User: The target is a cyclic nucleotide-binding domain-containing protein from Vibrio: MGDTFLLHCPHFCGLPQPTQSKIYALAQHRHLTTGELLLASGNRWLTVIWVKSGTLRLFTRDKNKDEHNIAFFSDEDFLWPVTESLRNQPSPFNMETMTPTELWVWSYADFREQFGYEDEWQAFYLPWVEAFQCAKSRGAKSHDASR

The starting minibinder has 78 residues: QNLGLEGVFLLGFPQSAKALKLLRKKVAEVQDKLLEIRKFSPEERKEKKREVFKNLLKDLRKEVEELEKKEEEEKRRN

This is the structural model for those sequences.
């Protein structure tokens, strides 16, 4: 297996090369089996995850222990706690593997520190926040910014 | 929506023990399709992956509904 991820991650392409190099050097390569729990409900989500191969799910459990799937992430998906509330509050959901899975993982704190200038950080995170805000405003149907 | 926007979201999908077993089977079957997608460009892979999971979820919903309907019919007989 080559290190194609380290050379061609689309979410890092716009960053200065020194920043990219630092991010790649900090990545922890993980190989997981099916059913491994990456995040337990009640804990804070403080990791950045790039899926090399495999499938993850996010889910909740209700009082009756029935599970409710929220999302699936698979090959080449990038997932991270975009908002301060996701990072600073206990997670309402669990995250586990559904298949054998290969990941690159960072702690959020280490990942964040590699952005030495605030404008680098804003350039990275603002598209993620904007996409979230656009998704919320689609319920209104008449958002003029999207037209 | 707060979770990063690259996943396939599945709000409100019922999750009985049998539905979870079927879901795990369907996800495993999709892995082969995901391997085939690797040969396409990154933009094409993103779209094809979404299509694969959309079809999985559509099929899974139908099969779960059929399974639950059968279980209700069997309970009426007993």
């Amino acid at each position: 297996m080559g290190d194609t991820f380290l050379l061609h991650c689309p979410h890092f392409c716009g960053l200065p090369q020194p920043t990219q190099s630092k991010i790649y050097a900090l990545a922890q390569h993980r190989h997981l089996t099916t059913g491994e729990l990456l995040l337990a409900s009640g804990n804070r989500w403080l990791t950045v995850i790039w899926v090399k191969s495999g499938t993850l799910r996010l889910f909740t459990r209700d009082k009756n222990k029935d599970e409710h799937n929220i999302a699936f992430f698979s090959d080449e998906d990038f997932l991270w706690p975009v908002t301060e509330s996701l990072r600073n509050q206990p997670s309402p959901f669990n995250m586990e593997t559904m298949t054998p899975t290969e990941l690159w993982v960072w702690s959020y704190a280490d990942f964040r520190e590699q952005f030495g200038y605030e404008d680098e950080w804003q350039a990275f995170y603002l598209p993620w926040v904007e996409a979230f805000q656009c998704a919320k405003s689609r319920g209104a149907k008449s958002h003029d910014a999207s037209r | 929506q707060n979770l990063g926007l690259e996943g396939v979201f599945l709000l409100g999908f019922p999750q009985s023990a049998k539905a979870l077993k079927l879901l795990r089977k369907k996800v495993a079957e999709v892995q082969d399709k995901l391997l085939e997608i690797r040969k396409f460009s990154p933009e094409e892979r993103k779209e094809k992956k979404r299509e694969v999971f959309k079809n999985l979820l559509k099929d899974l919903r139908k099969e779960v509904e059929e399974l639950e309907k059968k279980e209700e019919e069997e309970k009426r007989r007993n």

Where does it sit?

Model: A binder loop runs along the target strand carrying Ile70 and Phe72, while two binder helices cover target Thr55, Met98 and the acidic stretch from Asp75 to Asp77. All structures and binding changes here are predictions, not measurements.

User: What does changing the binder's glutamine 31 to phenylalanine do?

Model: The glutamine rests against target Gly54 and Thr99 and hydrogen-bonds to Thr55. The substitution is predicted to weaken binding. No reliable pose emerges, perhaps because phenylalanine cannot supply that bond.

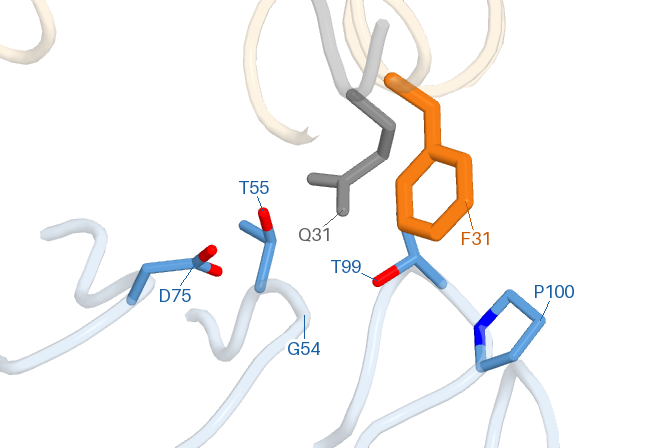
Glutamine 31 (gray) to phenylalanine (orange), with target residues including Gly54, Thr55 and Thr99 in blue. Throughout, dashed lines are the polar contacts of just the one model drawn; some don't hold up in repeat predictions, and the text doesn't count them.

User: And glutamate 6 to serine?

Model: The glutamate hydrogen-bonds to target His11 and the Phe78 backbone, and touches Asp77 and Trp128. Computed binding goes down. The mutant's placement is uncertain, but serine is probably too short to keep those bonds.

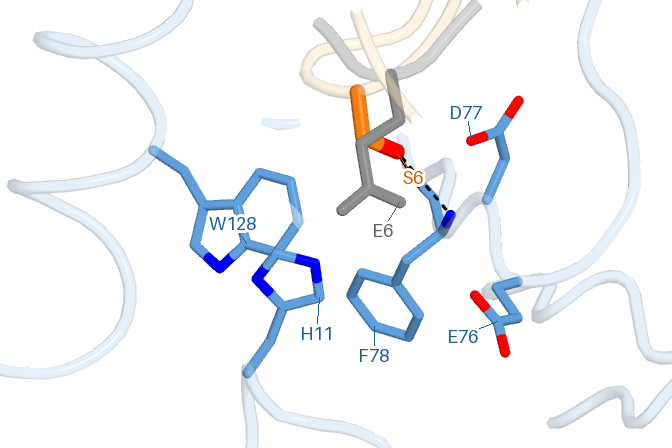
Glutamate 6 to serine, near target His11, Phe78 and Trp128.

User: Phenylalanine 13 to proline?

Model: This loop residue only grazes target His68. The modelled interaction gets stronger, making this the best design so far. Proline just brushes target Glu67, while binder Arg38 settles against target Asp75. A stiffer loop may be the benefit.

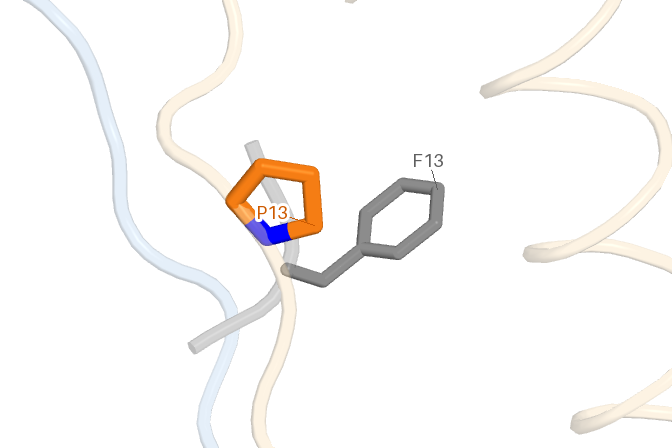
Phenylalanine 13 to proline, with no target residue close enough to draw.

User: Building on that, glycine 7 to leucine?

Model: The glycine lightly touches target Phe72, Phe73 and Asp77. This mutant is predicted to bind far worse and cannot be placed reliably. There may be no room for leucine, or the loop may need glycine's flexibility.

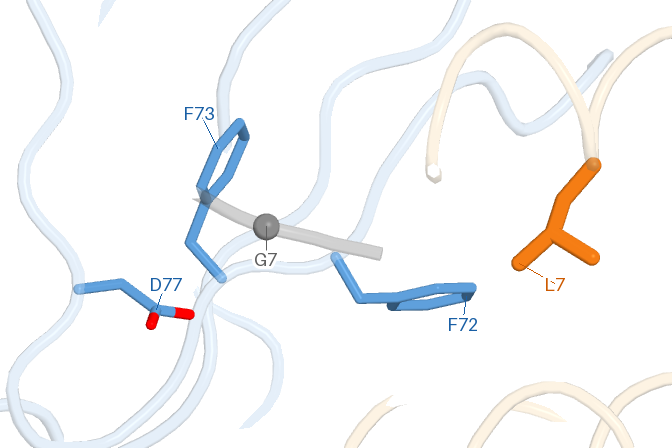
Glycine 7 to leucine, overlaid on the earlier pose beside target Phe72, Phe73 and Asp77.

User: What about leucine 20 to glutamine with arginine 38 to leucine?

Model: The leucine contacts target Glu67, and the arginine forms a salt bridge with Asp75. Together the substitutions are predicted to destabilize the complex greatly, leaving no dependable pose. Losing the bridge could matter, but either change may be responsible.

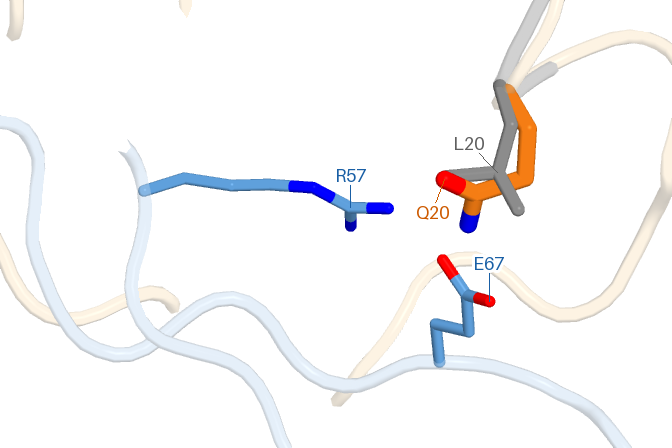
Leucine 20 to glutamine, overlaid on the earlier pose beside target Arg57 and Glu67.

User: Glycine 4 to isoleucine with valine 27 to leucine?

Model: The glycine shares a backbone hydrogen bond with target Trp80, and the valine nestles against Thr55 and Met98. Computed binding drops sharply. The pose is unresolved, though added bulk at either position could cause crowding.

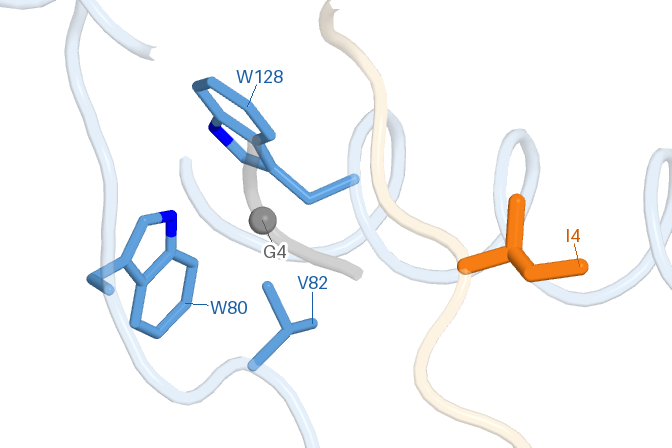
Glycine 4 to isoleucine, overlaid on the earlier pose beside target Trp80, Val82 and Trp128.

User: Leucine 20 to valine?

Model: The leucine lies against target Glu67. This substitution is predicted to strengthen binding greatly and is carried forward. Valine keeps that contact, binder Arg24 reaches target Met98, and binder Arg38 replaces Arg45 in a salt bridge with target Glu76. The smaller side chain may let the helix seat better.

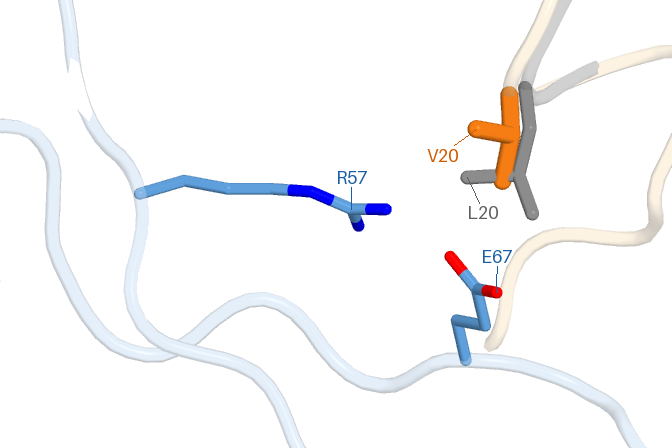
Leucine 20 to valine, near target Arg57 and Glu67.

User: Arginine 38 to tryptophan?

Model: The arginine now pairs with both target Asp75 and Glu76. The modelled interaction gets much weaker. Tryptophan finds no lasting contact, which suggests this acidic patch needs a positive partner.

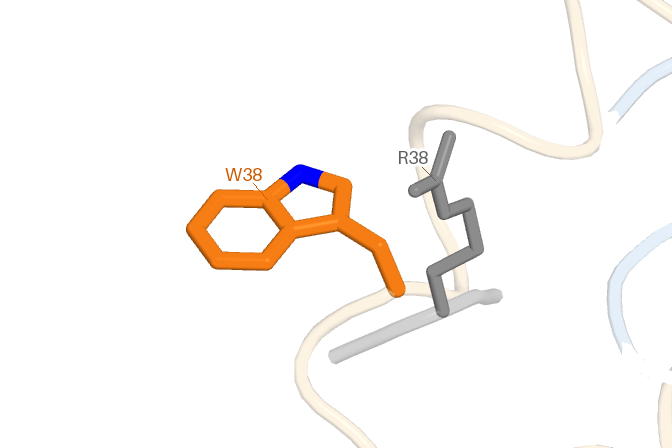
Arginine 38 to tryptophan, with the old binder overlaid on the new pose and no target residue close enough to draw.

User: How does glutamate 6 to tryptophan fare?

Model: The glutamate still hydrogen-bonds to target His11 and Phe78. The mutant is predicted to bind much worse. Tryptophan lies instead against target Trp45, Phe73, Val82 and Phe132, and binder Leu5 loses target Phe73 and Leu79. Nonpolar contact apparently cannot replace the hydrogen bonds.

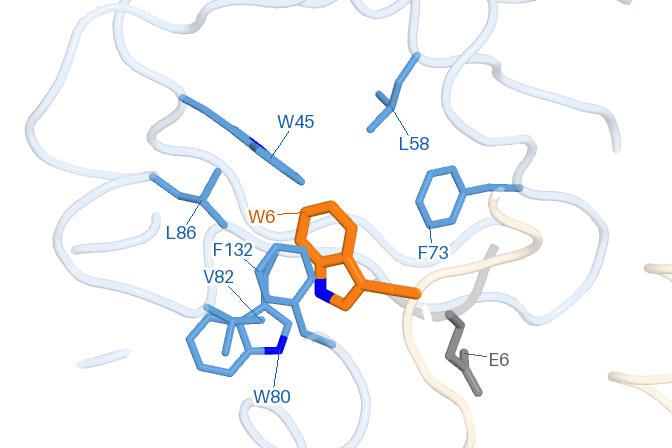
Glutamate 6 to tryptophan, near target Trp45, Phe73, Val82 and Phe132.

User: Leucine 10 to phenylalanine?

Model: The leucine's backbone hydrogen-bonds to target Ile70. Computed binding falls. Phenylalanine keeps that bond and touches target Phe72, but binder Phe9 loses target Ile70, and binder Arg38 loses its bridge to target Glu76. Fitting the ring may shift the binder.

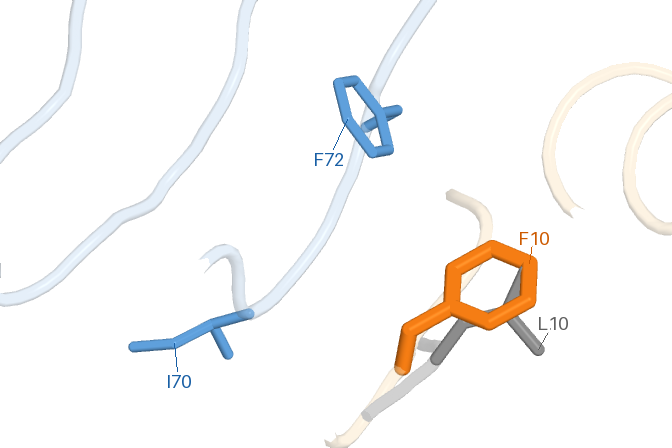
Leucine 10 to phenylalanine, beside target Ile70 and Phe72.

User: Glutamine 1 to methionine?

Model: The glutamine skims target Leu86 and Pro92. The substitution is predicted to weaken binding. Methionine makes fuller contact with Leu86, so the contacts do not explain the result.

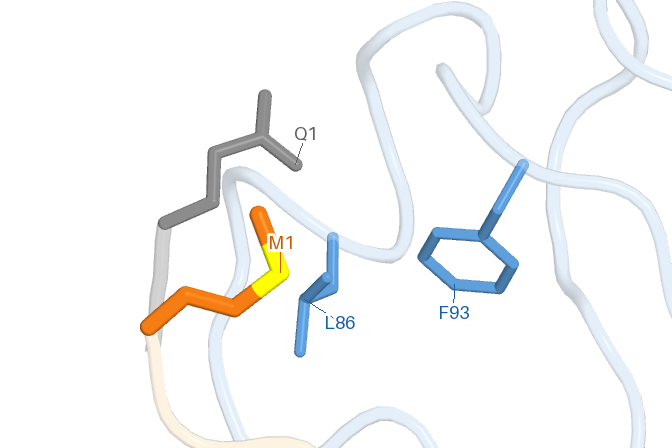
Glutamine 1 to methionine near target Leu86 and Phe93, with the old binder overlaid on the new pose.

User: Valine 8 to glutamine with valine 20 to glutamate?

Model: The first valine pairs backbones with target Phe72, and the second touches Glu67. The modelled interaction becomes far weaker. Glutamine keeps the pairing and contacts target Phe72 and Phe73, while the new glutamate sits near target Glu67 and Glu96. Charge repulsion is plausible, although neither substitution is tested alone.

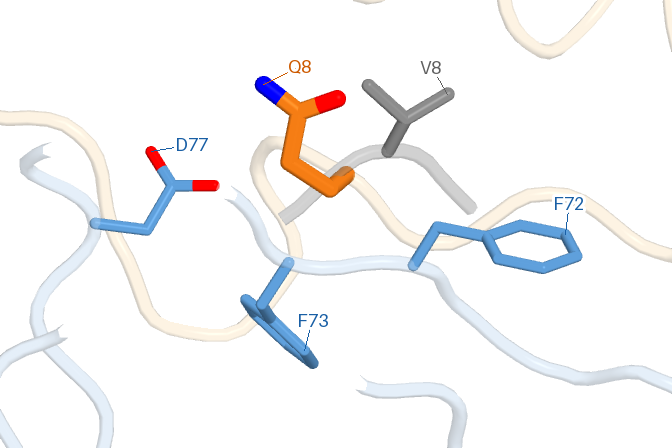
Valine 8 to glutamine, beside target Phe72, Phe73 and Asp77.

User: Asparagine 2 to leucine?

Model: The asparagine leans on target Phe132. This mutant is predicted to bind worse. Leucine touches the same ring, leaving the cause unclear.

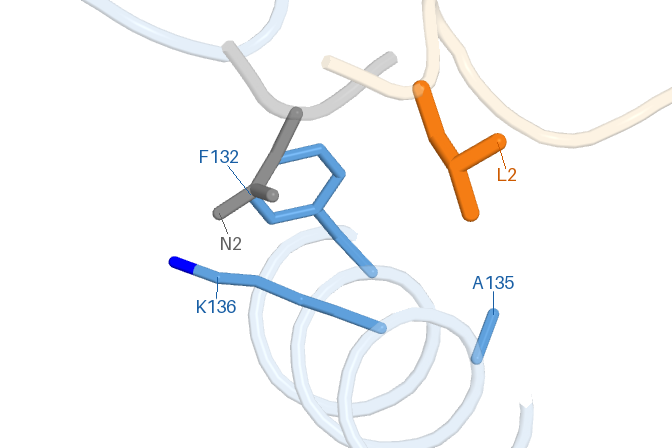
Asparagine 2 to leucine near target Phe132, Ala135 and Lys136, with the old binder overlaid on the new pose.

User: Leucine 11 to proline with leucine 35 to lysine?

Model: The first leucine has no persistent target contact, and the second grazes target Asp75. The pair is predicted to stabilize the complex, so both join the best design so far. Proline brushes target Asn69 and Ile70, and lysine hardly reaches Asp75. Binder Leu5, Pro14 and Val27 gain contacts with target Trp128, Asp66 and Thr99, respectively. Loop stiffening or charge attraction could help, but the two cannot be separated.

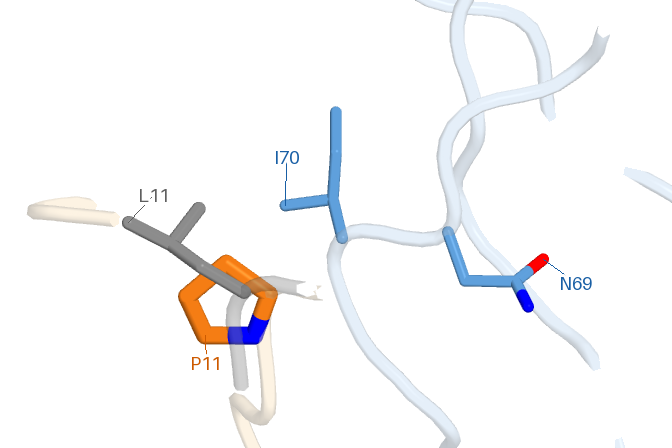
Leucine 11 to proline, beside target Asn69 and Ile70.

User: And asparagine 2 to leucine on this design?

Model: Here the asparagine only skims target Phe132 and Ala135. Computed binding is essentially unchanged, and the substitution is not kept. Leucine holds no steady contact, and binder Leu3 loses target Phe93. Extra hydrophobicity here seems to offer nothing in either design.

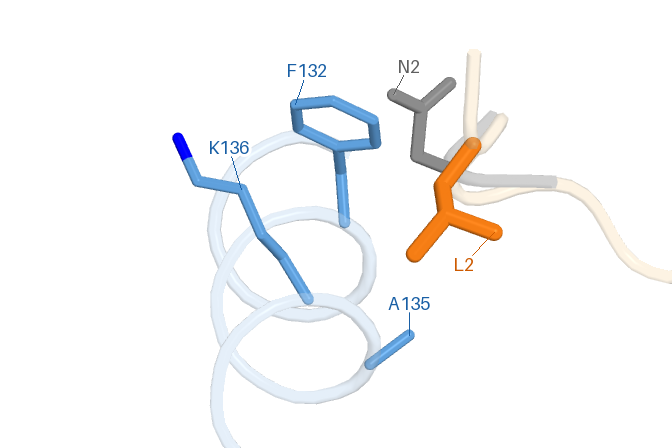
Asparagine 2 to leucine, near target Phe132, Ala135 and Lys136.

User: Phenylalanine 9 to glutamine with leucine 23 to glycine?

Model: The phenylalanine covers target Ile70, Ala71 and Phe73, and the leucine meets Phe72 and Met98. The pair is predicted to weaken binding severely, with no trustworthy pose. Both remove nonpolar surface, and glycine may loosen the helix, so either could contribute.

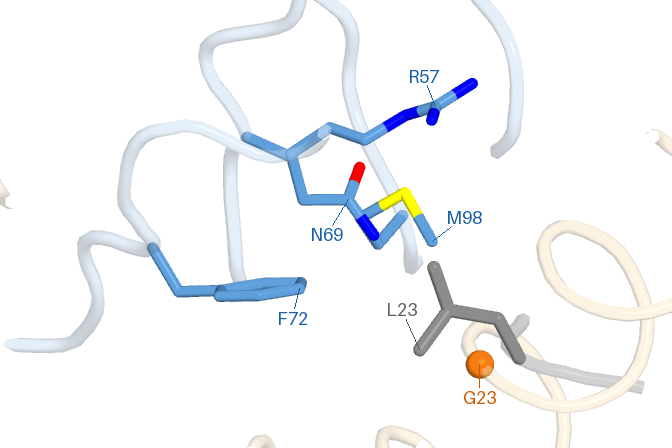
Leucine 23 to glycine, near target Phe72 and Met98.

User: Which design is best overall?

Model: The one combining Pro11, Pro13, Val20 and Lys35, which is predicted to bind far better than the start: QNLGLEGVFLPGPPQSAKAVKLLRKKVAEVQDKLKEIRKFSPEERKEKKREVFKNLLKDLRKEVEELEKKEEEEKRRN

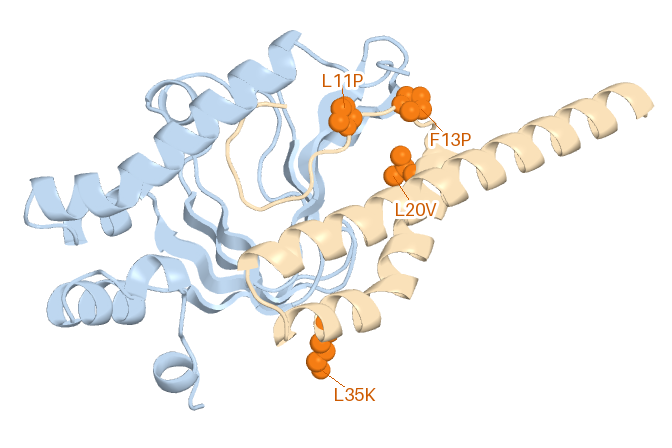
The final complex, with the target pale blue, the binder pale orange and the changed side chains as orange spheres.

User: What does this target want from a binder?

Model: The predictions favor a loop whose Val8 and Leu10 pair backbones with target Phe72 and Ile70, supported by the binder's nonpolar Leu3, Leu5 and Phe9 and hydrogen-bonding Glu6. Proline suits binder position 13, and Pro11 with Lys35 is favored as a pair.

On the binder's helices, they favor compact Val20, nonpolar Leu23, Val27 and Phe53, and polar Gln31, with positive Arg38 and Lys49 facing the target's acidic stretch.

They disfavor large nonpolar replacements at binder positions 6, 7, 31 and 38, serine at 6, phenylalanine at 10, and possibly negative charge at 20. Nonpolar substitutions at positions 1 and 2 bring no predicted gain.